Q: What surface of the target does this binder cover? The target is the cobalamin biosynthesis protein CbiX from Planctomycetota, and the binder is a 65-residue minibinder.

Target sequence: MESKSESPNDDRLFAAMCELNRFSPDSLVSLGYDPRTLGIVIVDHGSRRAESNELLLEVVAQFQRITGLPIVEPAHMELAEPSIAQAFAAAVAQGATAVVVFPYFLAPGRHWRSDIPRLAAAAAAQHPGVKSLVTAPLGLHPLMHAIMQDRILQCLAHAEHDRERCDVCRHDQDCHWSDSDEPLA

Starting binder sequence: GEEELEEEIEELLDEMRGLFRKIMSRVRQSPPPYDDETENMLADFNRKANELHRLRKRLEAVKNQ

Structure prediction before any mutation:
Amino acid sequence: MESKSESPNDDRLFAAMCELNRFSPDSLVSLGYDPRTLGIVIVDHGSRRAESNELLLEVVAQFQRITGLPIVEPAHMELAEPSIAQAFAAAVAQGATAVVVFPYFLAPGRHWRSDIPRLAAAAAAQHPGVKSLVTAPLGLHPLMHAIMQDRILQCLAHAEHDRERCDVCRHDQDCHWSDSDEPLA
Amino acid sequence: GEEELEEEIEELLDEMRGLFRKIMSRVRQSPPPYDDETENMLADFNRKANELHRLRKRLEAVKNQ
């Protein structure tokens, strides 16, 4: 018997969370990879603002906790440490025999097309015998539409009922709301 | 058999749907990092999704016999 439906977007998110590929001994082993020696390097652009760089550390920590993978390292393409080379070396030092570089970017621009592959290749050259791969970036995944809808609906609900502070964003100020139009009813 | 696996899958999906509702309620109330209970729920959902994948592979194998 089907459970009662949530919202249409919740049903979409649930279905996606059930259908998506996941790390497991079966999935990695069938592809020829050992979870104990697979290294993941999660890369953002890097920033002079510590707050932006610290967010990546939380992304990495959560990803590692949820997946149970033992070798997960943050990297910044520029402007902050660790660099891609440093993260790659840290993964290898932990026993990685394959390193996957995942660009935590929304757009597949020049960074994905050229900068990240070049920096990853330079890092890999320092570790002969270690396989490496640069994946597609985060922001082209079709689930982004469901995530966008969830956030838009949450913010619209806050605008209708509580226009002061939004806990979700950790802002110290009100939402950026224009008083030229009333919120939708 | 095939029917037994389908029943197991449906039961697991029902459990996962209940867990999903709890997770979404929590994550909509606060930004990350989430508290330990919420993180445990996310990890539990991940384990159940892996089991769902395993059961679906078994069902597909039975159907192809």

A: The binder's first helix covers a hydrophobic patch around target Phe14, and the following loop lies against target Asp167, Val168 and Arg170. Its second helix runs from target Gln62, Arg65 and Ile66 toward Cys18 and Glu19. Every structure and binding outcome here is computed rather than measured.

Q: Is mutating binder Glu39 to Met a neutral change as far as binding goes?

A: No, it is predicted to be beneficial, and this design becomes the running best. In the second helix, Glu39 hydrogen-bonds to target Gln62 and forms a salt bridge with Arg65. Methionine rests against both and also reaches target Ile66, while binder Asp36 and Asn40 take up polar bonds to Arg65. The gain plausibly comes from adding nonpolar contact while the arginine still has partners.

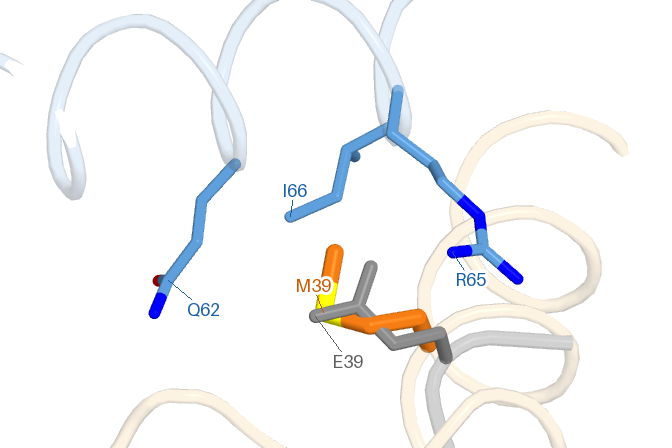
Glu39 to Met beside target Gln62, Arg65 and Ile66, with the old side chain gray, the new one orange and target residues blue. The close-ups each come from a single predicted structure, whose polar contacts are dashed; the discussion ignores those that don't recur across predictions.

Q: True or false: compared with the running best, Phe20 to Met with Asn46 to Leu changes binding very little.

A: False; predicted binding deteriorates sharply. Phe20, in the first helix, sits against target Asp10, Leu13, Phe14 and Met17. Asn46, in the second, hydrogen-bonds to target Asn21 and the backbone of Ile66. The variant cannot be placed reliably, and losing either the ring or the polar amide could be responsible.

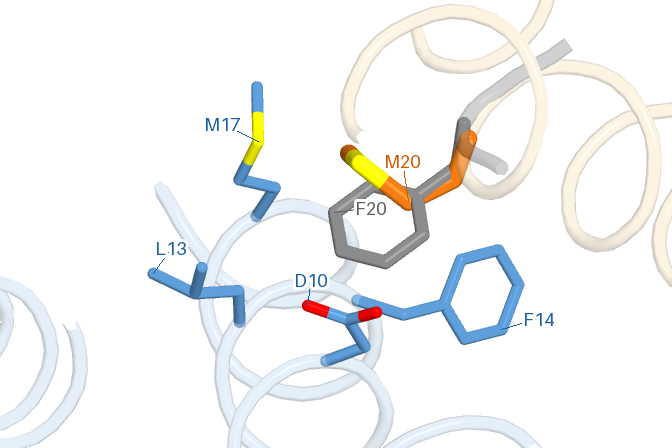
Phe20 to Met beside target Asp10, Leu13, Phe14 and Met17.

Q: Predict the consequence of Pro31 to Lys for target engagement.

A: Probably no change, so proline stays. This loop residue touches target Asp167 and Val168, whereas lysine keeps only the valine contact and forms no salt bridge with the aspartate.

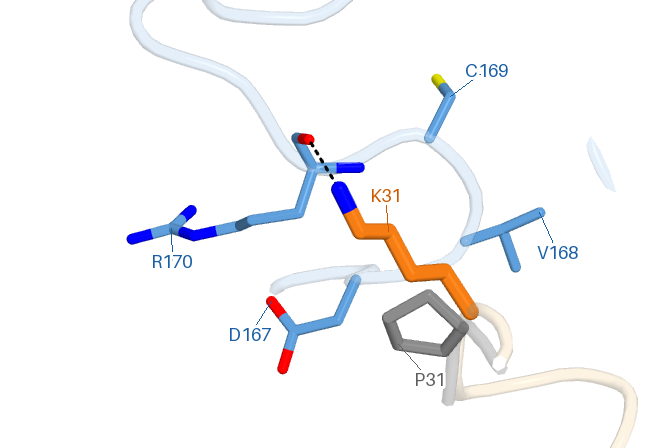
Pro31 to Lys beside target Asp167, Val168, Cys169 and Arg170.

Q: My colleague thinks the design with Leu13 to Val and Phe20 to Asn binds more poorly than the running best. Is that true?

A: Yes, it is predicted to bind far more poorly, with no dependable bound arrangement. Binder Leu13 only grazes target Phe14 and Cys18, while Phe20 lies squarely on the hydrophobic patch. A small polar asparagine there seems the likelier cause, though the mutations are not separated.

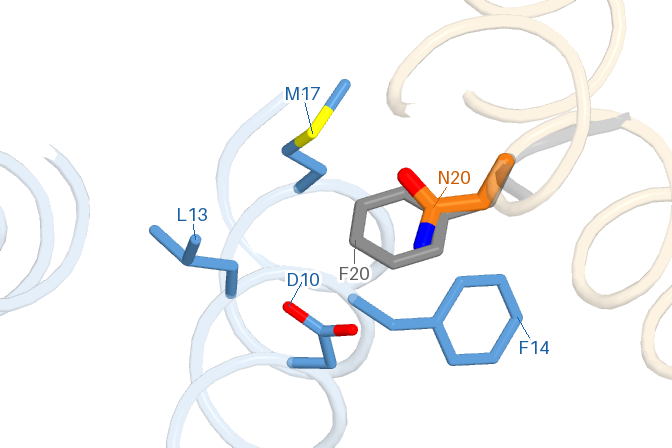
Phe20 to Asn, overlaid on the earlier design's pose, with target Asp10, Leu13, Phe14 and Met17.

Q: Do Gln29 to Lys, Leu42 to Phe and Asn50 to His together make the association less stable?

A: No, the modelled association becomes more stable, and all three are carried forward. Gln29, late in the first helix, hardly reaches the target, but lysine forms a salt bridge with target Asp162. In the second helix, Phe42 meets target Ile66 as leucine does. His50 keeps the contact with target Ser24 and adds a hydrogen bond to the backbone of Asn21. Any of these mutations could contribute.

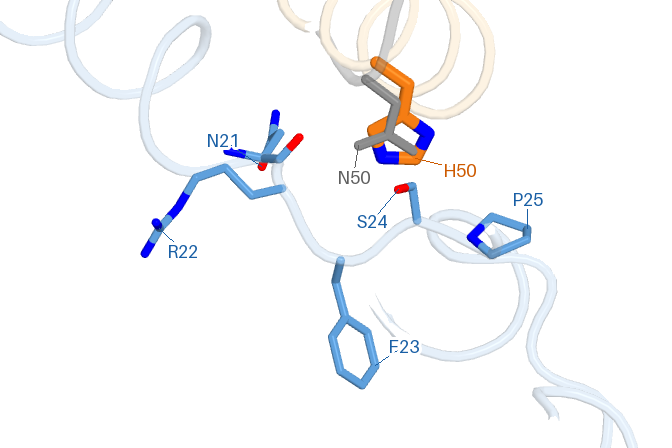
Asn50 to His beside target Asn21, Arg22, Phe23, Ser24 and Pro25.

Q: If Pro32 were mutated to Ala, would binding suffer?

A: No, it is expected to hold steady, and the running best is unchanged. The backbone of Pro32 hydrogen-bonds to target Arg170, while alanine only brushes target Arg170 and Gln62. That loop bond appears dispensable.

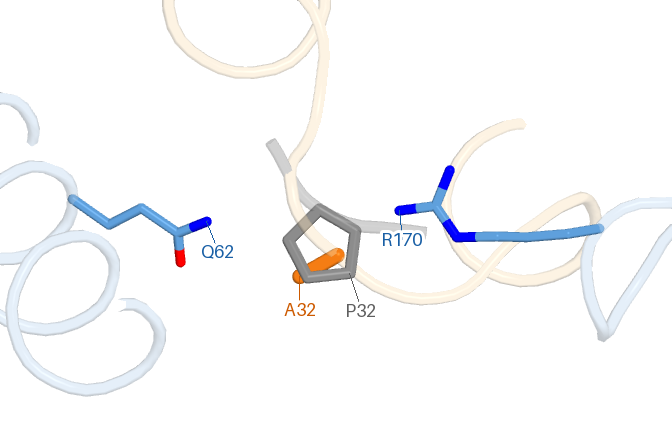
Pro32 to Ala beside target Gln62 and Arg170.

Q: Is combining Met39 to Leu, Asn46 to Gln and His53 to Tyr neutral for binding?

A: No, it is predicted to be detrimental, so none is kept. Leu39 lacks methionine's contact with target Ile66. Gln46 also leaves Ile66, turning to target Asn21 and the backbone of Phe23. Tyr53 stays against target Arg22 but loses histidine's hydrogen bonds to the backbone of Cys18 and Glu19. This design alone cannot show which loss along the second helix matters.

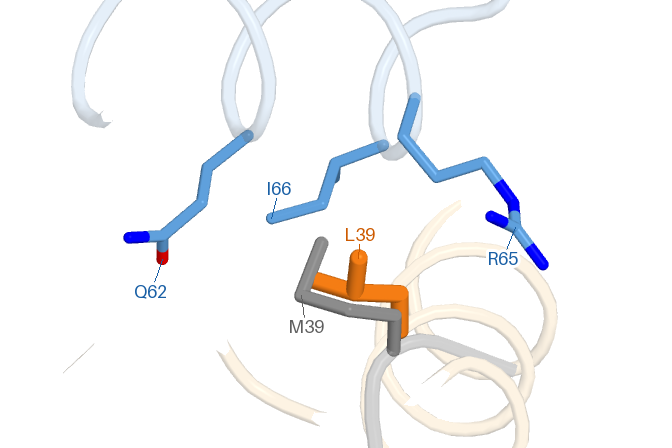
Met39 to Leu beside target Gln62, Arg65 and Ile66.

Q: True or false: Ala43 to His changes binding very little.

A: False; computed binding deteriorates greatly, and the mutation is dropped. Both side chains merely skim target Arg65 and Ile66. Nearby, however, binder Asp36 and Asn40 lose hydrogen bonds to Arg65, and Met39 loses contact with target Gln62. Histidine may unsettle its neighbours, although its own contacts do not explain so large a loss.

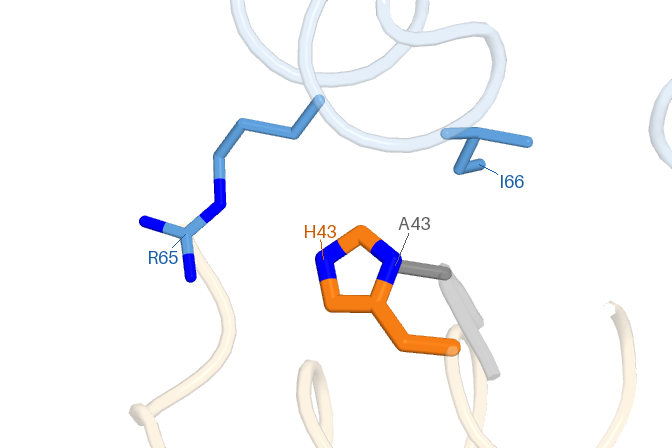
Ala43 to His beside target Arg65 and Ile66.

Q: What do you predict Arg17 to Asn does to target engagement?

A: Probably much weaker engagement, so arginine stays. From the first helix, Arg17 lies against target Phe14 and forms a salt bridge with Asp11. A short, neutral asparagine presumably replaces neither interaction, but the variant's placement is too uncertain to tell.

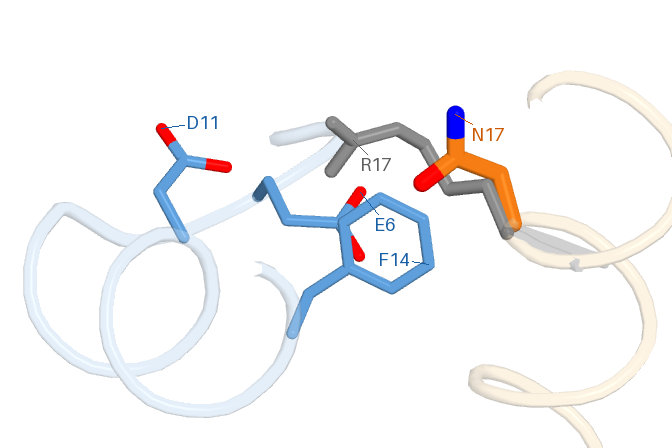
Arg17 to Asn, overlaid on the earlier design's pose, with target Glu6, Asp11 and Phe14.

Q: Does Phe42 to Ala with His50 to Arg bind more poorly than the running best, as my colleague suspects?

A: Yes, the prediction agrees, and neither is kept. Ala42 still touches target Ile66, though it offers less nonpolar surface. Arg50 retains contact with target Ser24 but loses the hydrogen bond to the backbone of Asn21. Either change might account for the decline.

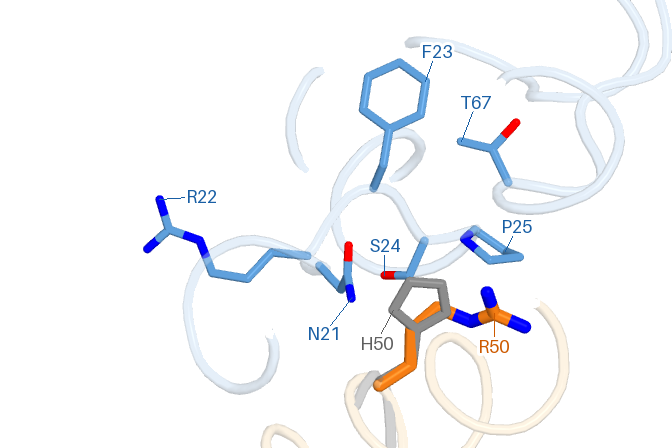
His50 to Arg beside target Asn21, Arg22, Phe23, Ser24, Pro25 and Thr67.

Q: Do Val27 to Thr and Ala43 to Lys make the association less stable?

A: No, it is predicted to become more stable, making this the running best. Position 27, in the first helix, only grazes target Val168 with either side chain. Lys43 now lies against target Arg65, despite their shared positive charge. Meanwhile binder His50 moves from target Asn21 and Ser24 to Asp26 and Ser27, binder Ala49 gains contact with target Cys18, and binder Asn46 loses its hydrogen bond to target Ile66. The new packing may outweigh the repulsion, but neither mutation can be credited alone.

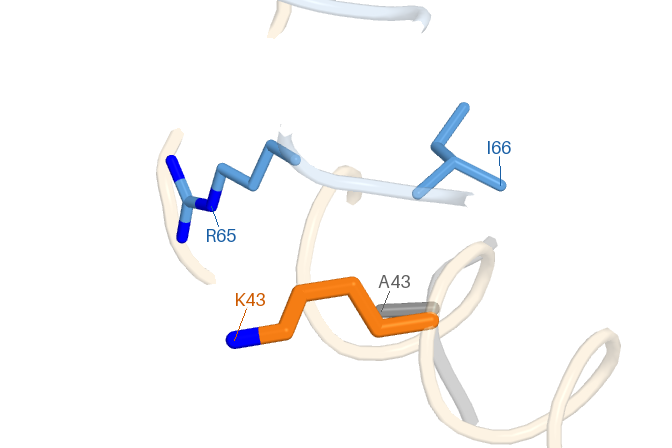
Ala43 to Lys beside target Arg65 and Ile66.

Q: If Phe20 were mutated to Leu, would binding suffer?

A: Yes, predicted binding suffers severely, and no convincing complex emerges. This design isolates position 20, where phenylalanine spans target Asp10, Leu13, Phe14 and Met17. Leucine is hydrophobic too, so the patch seems to need the ring's size and flat shape.

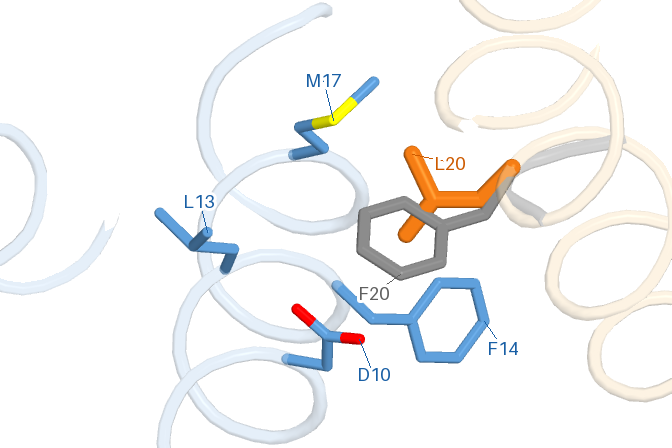
Phe20 to Leu, overlaid on the earlier design's pose, with target Asp10, Leu13, Phe14 and Met17.

Q: Is His53 to Tyr, by itself, a neutral change?

A: No, it is computed to be detrimental, so histidine stays. His53 both touches and hydrogen-bonds to target Arg22, and tyrosine keeps the contact without the bond. The smaller ring probably positions its polar atoms better here.

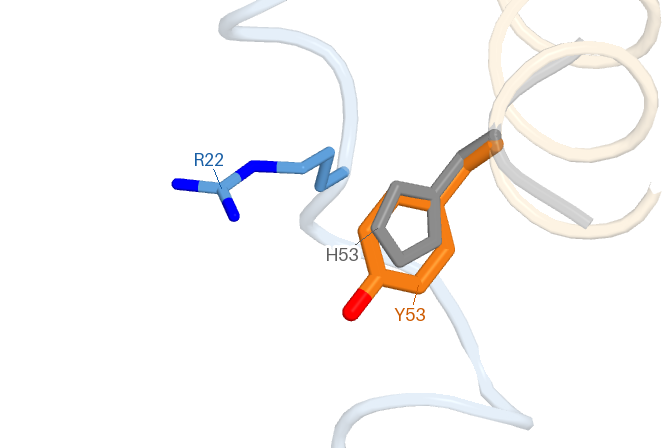
His53 to Tyr beside target Arg22.

Q: True or false: Pro31 to Leu changes binding very little.

A: True, as modelled, and the running best stands. Leucine keeps proline's contact with target Val168 but gives up Asp167 and Arg170, while binder Lys29 picks up target Cys166. As with lysine at position 31, the loop seems tolerant.

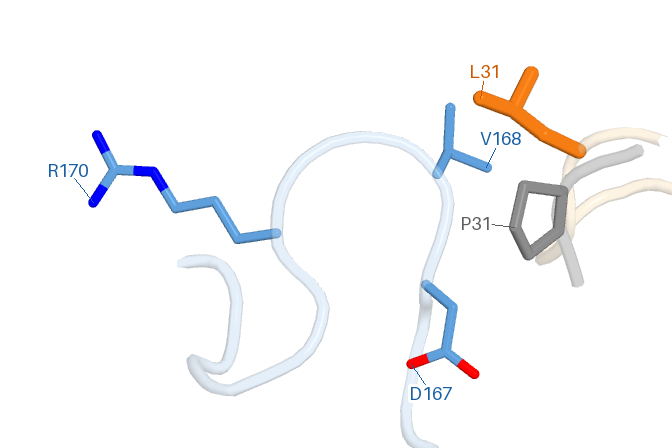
Pro31 to Leu beside target Asp167, Val168 and Arg170.

Q: Predict the consequence of Arg17 to Lys with Phe20 to Leu.

A: Probably far weaker engagement, with no trustworthy placement on the target, so neither is kept. Both original side chains rest on target Phe14. Since Phe20 to Leu is already very damaging alone, this says little about whether lysine can replace Arg17.

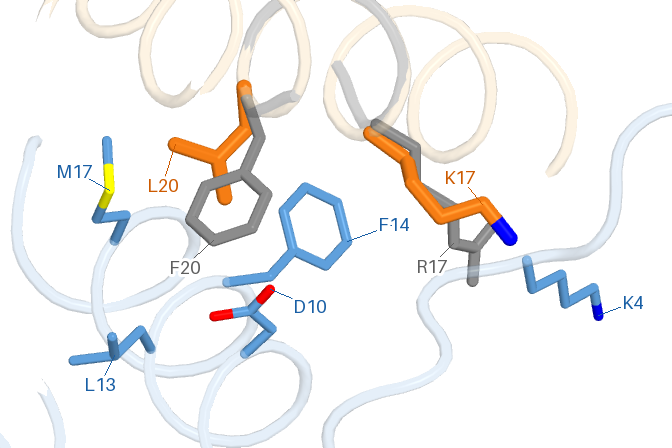
Phe20 to Leu and Arg17 to Lys, overlaid on the earlier design's pose, with target Lys4, Asp10, Leu13, Phe14 and Met17.

Q: Which design is best overall?

A: The one carrying Val27 to Thr, Gln29 to Lys, Glu39 to Met, Leu42 to Phe, Ala43 to Lys and Asn50 to His. Its predicted binding is far better than the starting design's, and its interface is modelled with confidence.

Its sequence is: GEEELEEEIEELLDEMRGLFRKIMSRTRKSPPPYDDETMNMFKDFNRKAHELHRLRKRLEAVKNQ

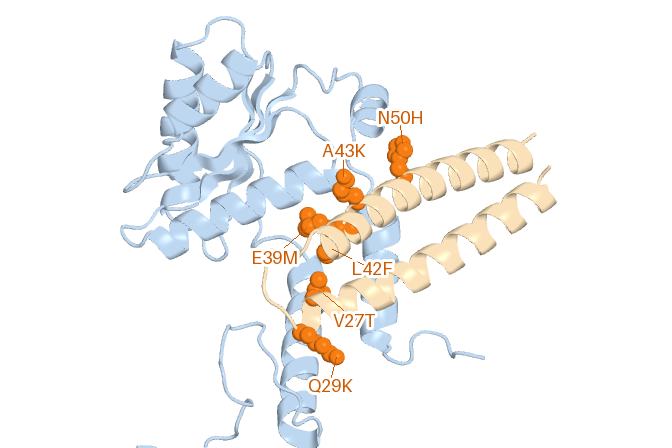
The whole final complex, with the target pale blue, the binder pale orange and side chains that differ from the start as orange spheres.

Q: What does this target want from a binder?

A: The predictions favor a well-covered hydrophobic patch around target Phe14, with binder Phe20 supported by Leu13, Met16, Phe45 and the long side chain of Arg17. Binder Arg28 adds salt bridges to target Asp10 and Asp150, though its importance is untested.

Around target Arg65 and Ile66, they favor a flexible, nonpolar methionine at binder position 39, with binder Asp36 and Asn40 as polar partners for the arginine. They also favor a hydrogen-bonding histidine at 53, beside target Arg22. Binder Thr27, Lys29, Phe42, Lys43 and His50 are supported only in combinations, and loop positions 31 and 32 tolerate the substitutions tried.

The predictions argue against giving up the aromatic ring at 20, shortening Arg17 to Asn, or placing histidine at 43 or tyrosine at 53.